Substitutions in a nanobody designed against Cmr5

The starting design was a 112-residue nanobody (VHH) that sat against a largely helical face of bacterial Cmr5, a protein associated with type III-B CRISPR systems. All structures and outcomes here were computed by structure prediction, and none was measured.

Target sequence: MFCPLQPREPVVNAKSPPKQTWEQQRAKHAWDTVSKLTGDKERKEFGTQAKKLPVRILTSGLGPSLAFLRAKKYAPELSKALNDWIKECAWAKRATETSGADADLMQKIIHGDAEFLRLATDECMAYLQWLVRFAEAADLVDTE

Starting nanobody: EVQLVESGGGLVQAGGSLRLSCVASGITISGKFLAWYRQPPGNERDWVATIADKYAVYADSVKGRFTVSRDNAKNTLYLQMNSLEPEDTATYYCWDFDEQIWGQGTLVTVSS

In silico complex, binder last:
Amino acid sequence: MFCPLQPREPVVNAKSPPKQTWEQQRAKHAWDTVSKLTGDKERKEFGTQAKKLPVRILTSGLGPSLAFLRAKKYAPELSKALNDWIKECAWAKRATETSGADADLMQKIIHGDAEFLRLATDECMAYLQWLVRFAEAADLVDTE
Amino acid sequence: EVQLVESGGGLVQAGGSLRLSCVASGITISGKFLAWYRQPPGNERDWVATIADKYAVYADSVKGRFTVSRDNAKNTLYLQMNSLEPEDTATYYCWDFDEQIWGQGTLVTVSS
Repeated sequence: MFCPLQPREPVVNAKSPPKQTWEQQRAKHAWDTVSKLTGDKERKEFGTQAKKLPVRILTSGLGPSLAFLRAKKYAPELSKALNDWIKECAWAKRATETSGADADLMQKIIHGDAEFLRLATDECMAYLQWLVRFAEAADLVDTE
Repeated sequence: EVQLVESGGGLVQAGGSLRLSCVASGITISGKFLAWYRQPPGNERDWVATIADKYAVYADSVKGRFTVSRDNAKNTLYLQMNSLEPEDTATYYCWDFDEQIWGQGTLVTVSS
């Protein structure tokens, strides 16, 4: 008996299309980040900085924006979330060979090429959209 | 066996409302990260809404018109769709990220 290319019964747990799967993973990782935040001051700062960061990236670039957060010690969970998410990307894993296995995102930007910076910037912007959505839904931003 | 079964689709005129249901069996939906997607005819599946814990987030195209909710006692996820437009015509699917499963879908047709 020849097994057809399509299953005879509906595939209930079929993998989503690649682009939808990646978007779902961004959303889940962003939610896991937001839901683990503790402390009222830390949660509020995370939300405030997450909302500001896309504009900073567009105006100053990803590297300077991350350096600003590090220098001010603003929302360390935000910088960590971006670093952890970028580590999940296949193209970022290649960059580990040039920067070391435990290099953080800023080190990978410094030692990487323009292609890495472009990919990391696009991905961080897409991921931040989810962080902002969940931060707003969980009321982490300032409300007056 | 873990299953998600969508229902509540049908034909409705523009401006109308429908409530979709996604009944889960073999798993408990309480606290799970769940979503609604839709697939317009001839197109890819598009994200509609996500419920995470007690919080819900929506695609811009449905914000203010659609509401996702969950009833843990009935093990059911709902999508309340109001002010429906012809562009909302699609097969609607529920998705459980942790189990990585889709339901079979329920068709919504919005006519003018």

Numbering runs sequentially along each chain, without an antibody scheme. The nanobody's F33 (CDR1) lay against target A27, K28, W31 and F134. In CDR2, A52, D53 and Y55 gathered around target W31, with Y55 also reaching A137 and A138, while V57 met target R133 and F134. In CDR3, W95 and F97 rested on target Q24, and F97 also on K28. From the framework, Y37 hydrogen-bonded to target Q24, and W47 covered target W130 and R133. This design served as the first lead.

1. I101->L, in CDR3, was predicted to be harmless but no improvement. Neither isomer kept a steady contact with the target, which may explain the tolerance, although the pose shifted. The current lead was unchanged.

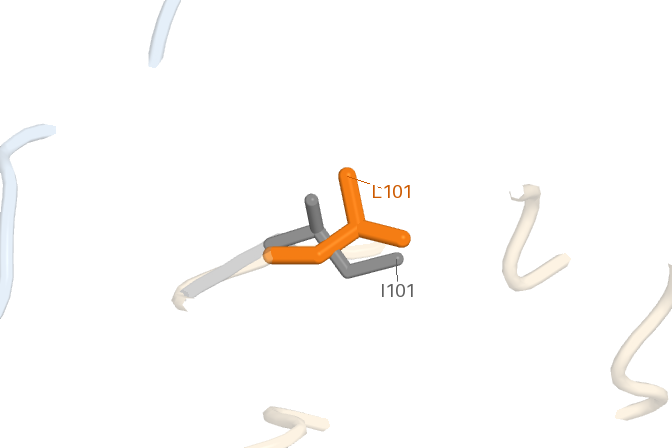
I101->L, with the old side chain gray and the new one orange; target residues, blue in the close-ups, are too distant to appear here. Here and below, any dashes link polar atoms that lie close in one sampled model; some don't hold up in repeat predictions, and the text doesn't count them.

2. D53->L was predicted to weaken binding greatly. The CDR2 aspartate had lain against target W31, and the mutant could not be placed reliably. Leucine might seem a natural partner for tryptophan, but the small polar side chain may have suited this space or the loop's shape better.

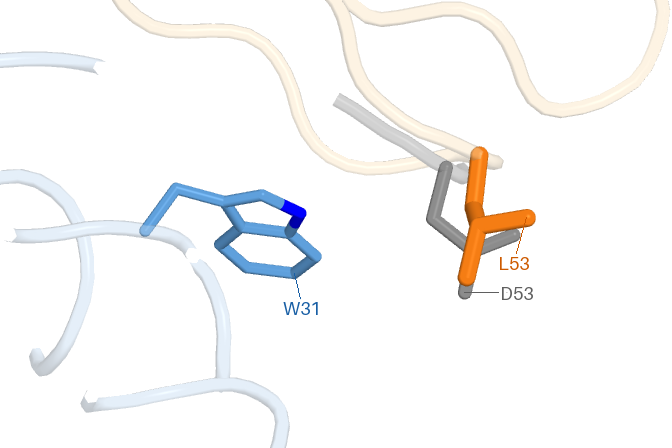
D53->L beside target W31.

3. I101->D ranked worse than the current lead. Isoleucine had made no lasting target contact, so lost contacts did not explain why the pose became uncertain. Since leucine was tolerated, the nanobody itself may need a hydrophobic residue here.

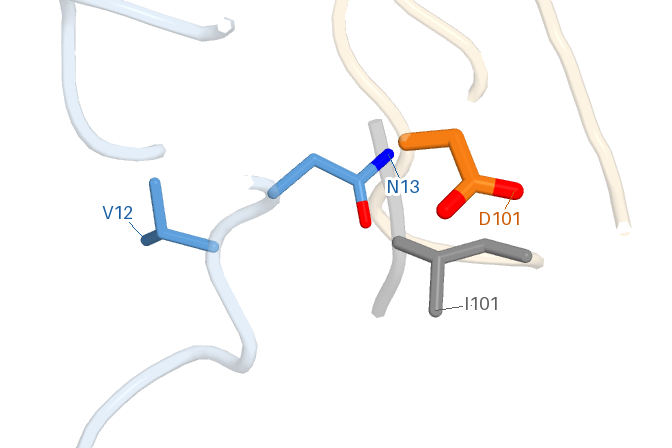
I101->D with target V12 and N13.

4. T50->W was strongly disfavored by the calculation. This CDR2 threonine had only grazed target F134, and no dependable complex emerged with tryptophan. The large ring probably needed more room than the site offered.

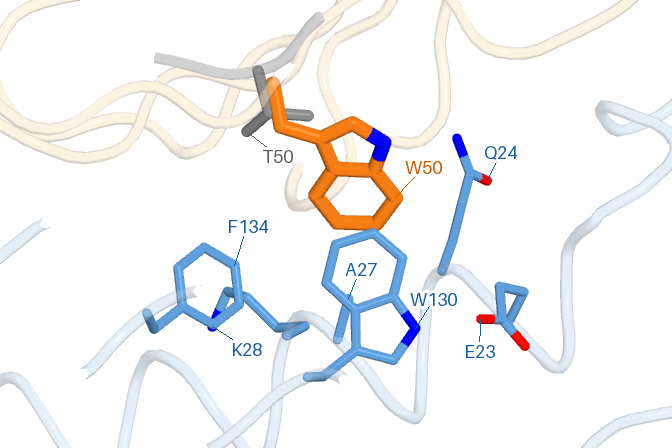
T50->W among target Q24, A27, W130 and F134.

5. D98->Q underperformed badly in silico. The CDR3 aspartate had made only slight contact with target K28, yet the mutant had no well-defined pose. Losing a negative charge near that lysine was a plausible cause.

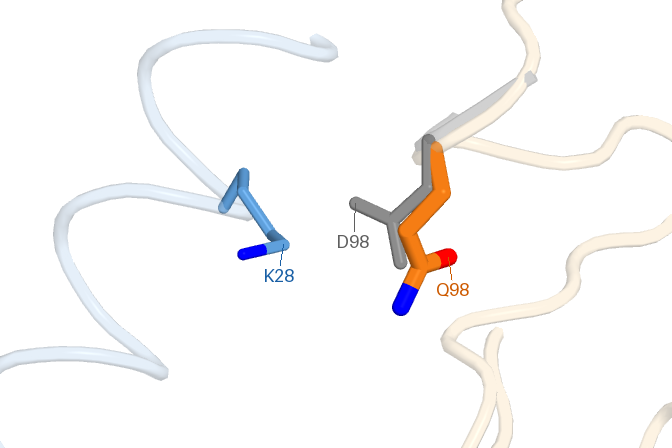
D98->Q near target K28.

6. F33->M was predicted to strengthen binding. Methionine kept all of phenylalanine's target partners: A27, K28, W31 and F134. Elsewhere, nanobody T50 settled against target F134, F97 reached target A27, and W102 met target Q24. A slimmer, flexible hydrophobic chain may have let the surfaces fit more closely. This mutant became the current lead.

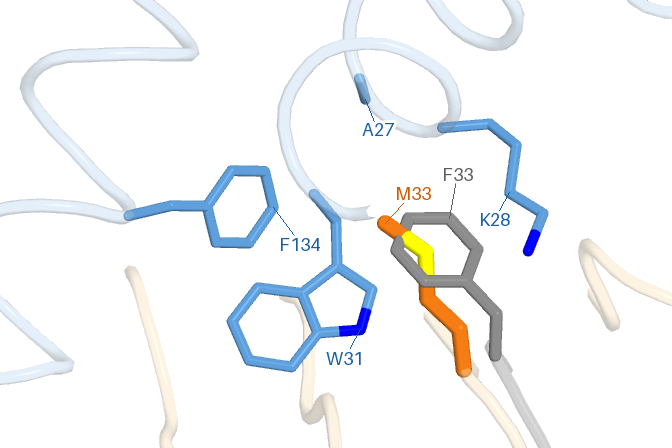
F33->M among target A27, K28, W31 and F134.

7. D53->G ranked far worse. Glycine scarcely reached target W31, and the pose moved. The backbone of nanobody G31 gained a hydrogen bond to target W31, and Y55 met target R133. However, Y37 exchanged its packing on target Q24 for P18, and W47 left target W130 and R133. Together with the leucine result, this suggested that aspartate helped hold CDR2 in a suitable shape.

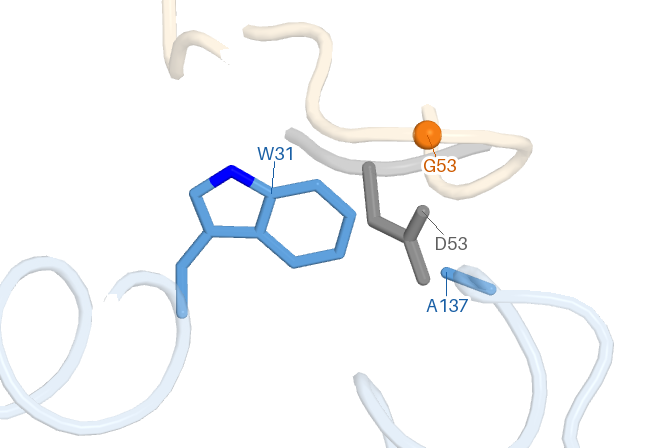
D53->G with target W31 and A137.

8. M33->R was predicted to be very harmful. Methionine's fit among target A27, K28, W31 and F134 gave way to an unreliable pose. Arginine is also long and flexible, but it would probably have brought a positive charge into a mostly nonpolar patch beside a lysine.

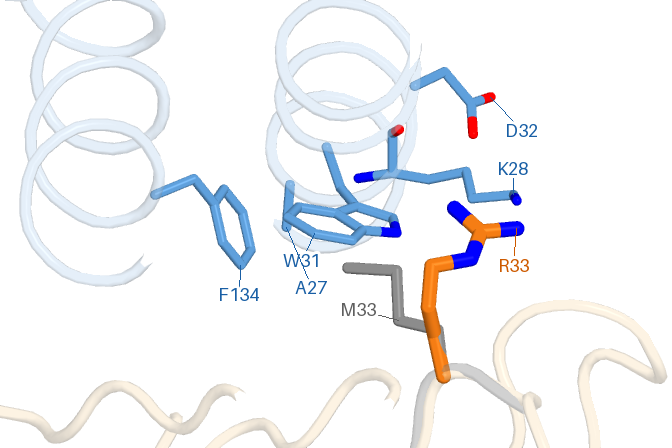
M33->R with target A27, K28, W31, D32 and F134.

9. E99->D/Q100->I, both in CDR3, outperformed the current lead in silico. Position 99 had no persistent target contact before or after. Glutamine at 100 had touched target Q20, whereas isoleucine lay along both K19 and Q20; meanwhile, nanobody W102 lost its contact with target Q24. Extra nonpolar packing may have helped, but neither substitution was tried alone. Both were carried forward.

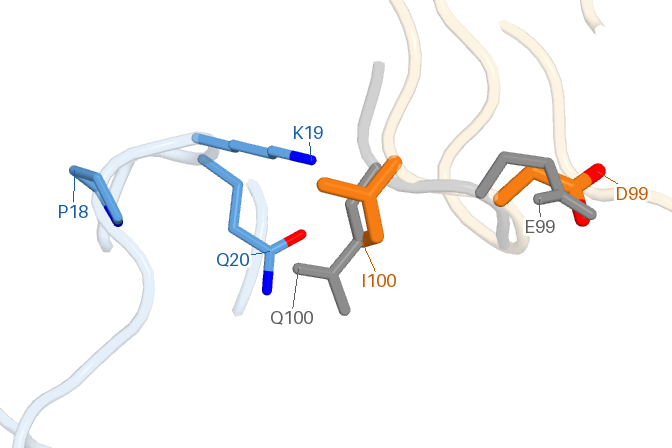
E99->D/Q100->I near target P18, K19 and Q20.

10. The calculation strongly disfavored F97->L. The CDR3 ring had spanned target Q24, A27 and K28, and with leucine the complex could not be modelled with confidence. Hydrophobicity alone seemed insufficient where a broad, flat side chain had covered the helix.

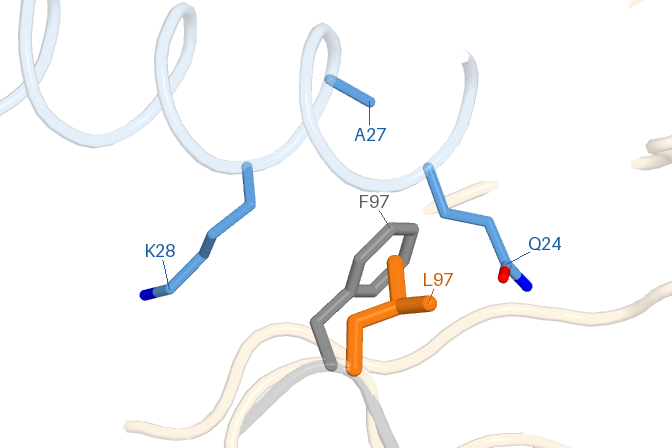
F97->L with target Q24, A27 and K28.

11. F97->Y was favored by the calculation and became the current lead. Tyrosine preserved the ring and its contacts with target Q24, A27 and K28. The added hydroxyl may have suited the partly polar surroundings, but it made no identified hydrogen bond to the target, so the contacts left the gain unexplained.

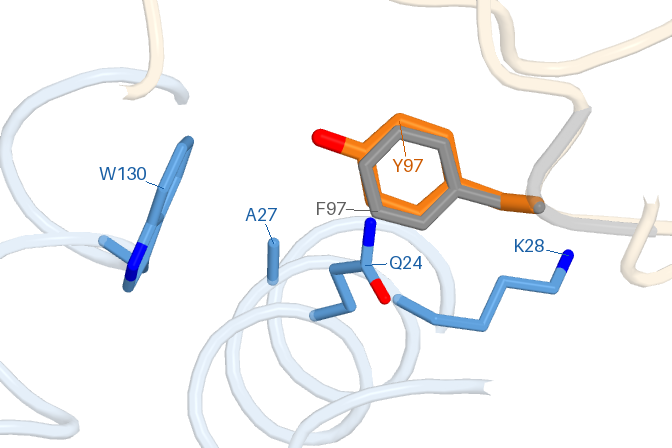
F97->Y with target Q24, A27, K28 and W130.

12. Y97->R was predicted to weaken binding severely. The ring's packing on target Q24, A27 and K28 was replaced by no trustworthy pose. As with leucine, losing the aromatic surface probably mattered, and repulsion from target K28 may have added to the cost.

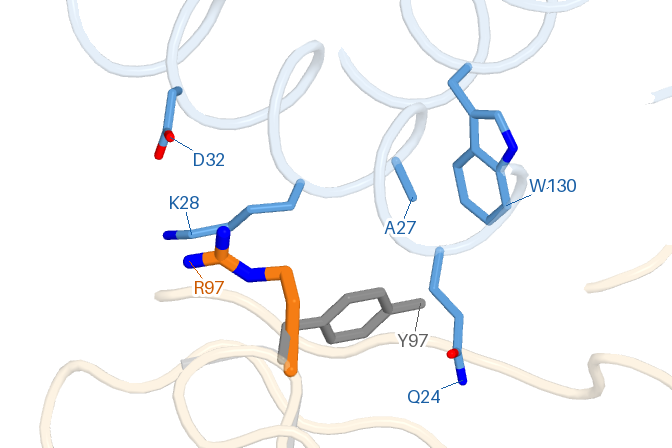
Y97->R with target Q24, A27, K28, D32 and W130.

13. I100->V ranked about level with the current lead, which was kept. In that lead, isoleucine's only steady partner was now target Q20, and valine retained it. The extra carbon of isoleucine appeared dispensable.

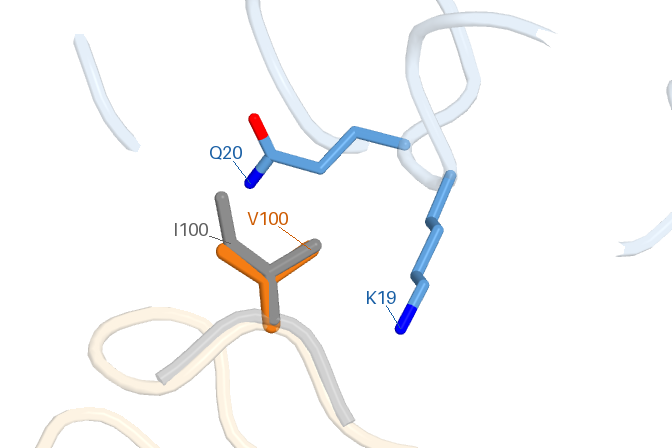
I100->V near target K19 and Q20.

14. I100->L was also predicted to be harmless, without displacing the current lead. Leucine only brushed target Q20, where isoleucine had rested more fully. Close packing on this target loop therefore seemed to count for little.

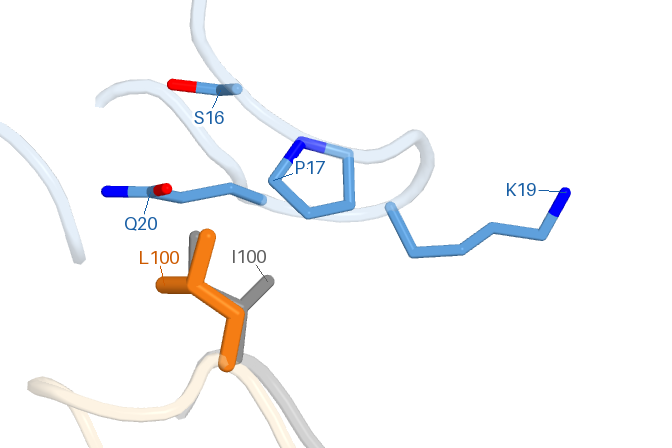
I100->L with target S16, P17, K19 and Q20.

15. Y97->F/I100->Y underperformed in silico. Phenylalanine still covered target Q24, A27 and K28, and the new tyrosine still met target Q20. The unchanged partners offered no explanation, although the reversal at 97 undid an earlier gain.

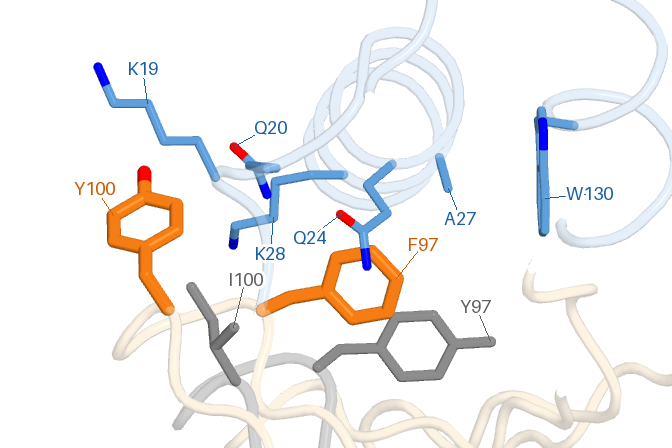
Y97->F/I100->Y with target K19, Q20, Q24, A27 and K28.

16. I100->Y alone ranked about the same as the current lead and was not kept. Tyrosine added target K19 to the existing Q20 contact without evident benefit. This mutant differed from the previous one only at 97, which pointed to the missing hydroxyl there as the source of that loss.

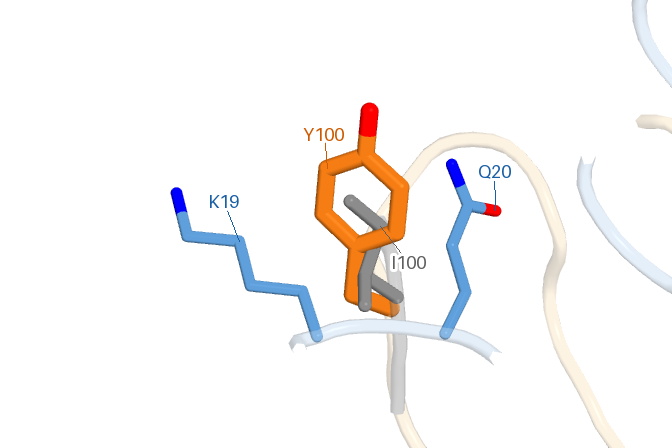
I100->Y near target K19 and Q20.

17. Y55->R/D98->N ranked far worse. In the current lead, Y55 lay across target W31, A137, A138 and V141, and D98 formed a salt bridge with target K28. The mutant had neither the ring nor the negative charge, and its placement was uncertain. Either loss could have been responsible, although the earlier glutamine mutant also argued for keeping D98.

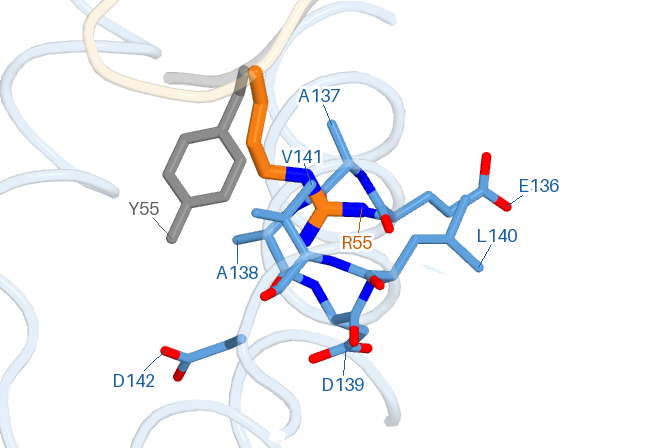
Y55->R, from Y55->R/D98->N, with target A137, A138, V141 and D142.

18. Y97->F/I100->N was predicted to be very harmful. The current lead had covered target Q24, A27 and K28 with Y97 and target Q20 with I100, but this mutant found no convincing pose. The drop exceeded that of Y97->F/I100->Y, suggesting that a small polar residue at 100 was a poor choice, at least alongside F97.

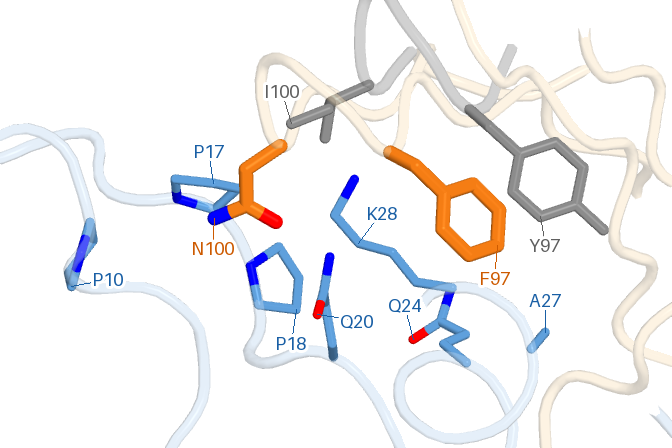
Y97->F/I100->N with target P18, Q20, Q24, A27 and K28.

The best design overall was mutant 11, carrying F33->M/F97->Y/E99->D/Q100->I. It ranked far better than the starting design, and its interface was predicted with confidence.

Final nanobody: EVQLVESGGGLVQAGGSLRLSCVASGITISGKMLAWYRQPPGNERDWVATIADKYAVYADSVKGRFTVSRDNAKNTLYLQMNSLEPEDTATYYCWDYDDIIWGQGTLVTVSS

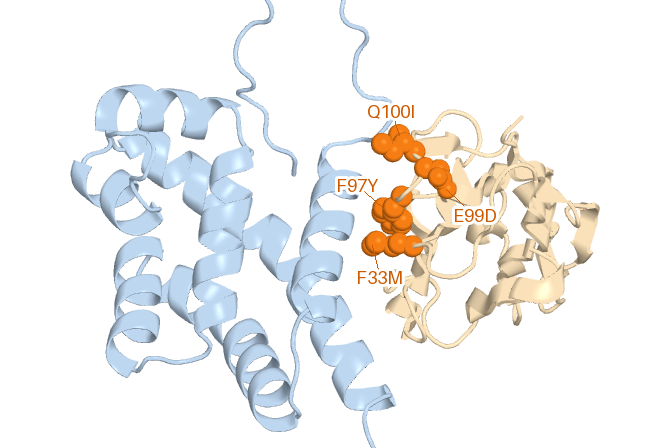
The final complex, with the target pale blue, the nanobody pale orange and the substituted side chains as orange spheres.

The predictions favored a binder that covers the helical patch formed by target Q24, A27, K28, W31 and F134. On the nanobody, this called for a flexible hydrophobic methionine at 33 and an aromatic ring at 97, with tyrosine preferred to phenylalanine. They also favored aspartate at 98, paired with target K28, aspartate at 53 beside target W31, and the small threonine at 50 against target F134.

Nanobody Y55 extended the interface to target A137, A138 and V141, but was never varied alone. Y37 and W95 at target Q24, W47 at target W130 and R133, and V57 at target R133 and F134 also carried contacts, though no alternatives were tried. At the edge, position 100 accepted isoleucine, valine, leucine or tyrosine, and 101 accepted either isoleucine or leucine.

The calculations argued against arginine at 33 or 97, leucine at 97, tryptophan at 50, leucine or glycine at 53, a neutral amide at 98 and aspartate at 101. Overall, they favored modest refinements of fit that preserved the ring at 97 and the negative charge facing target K28.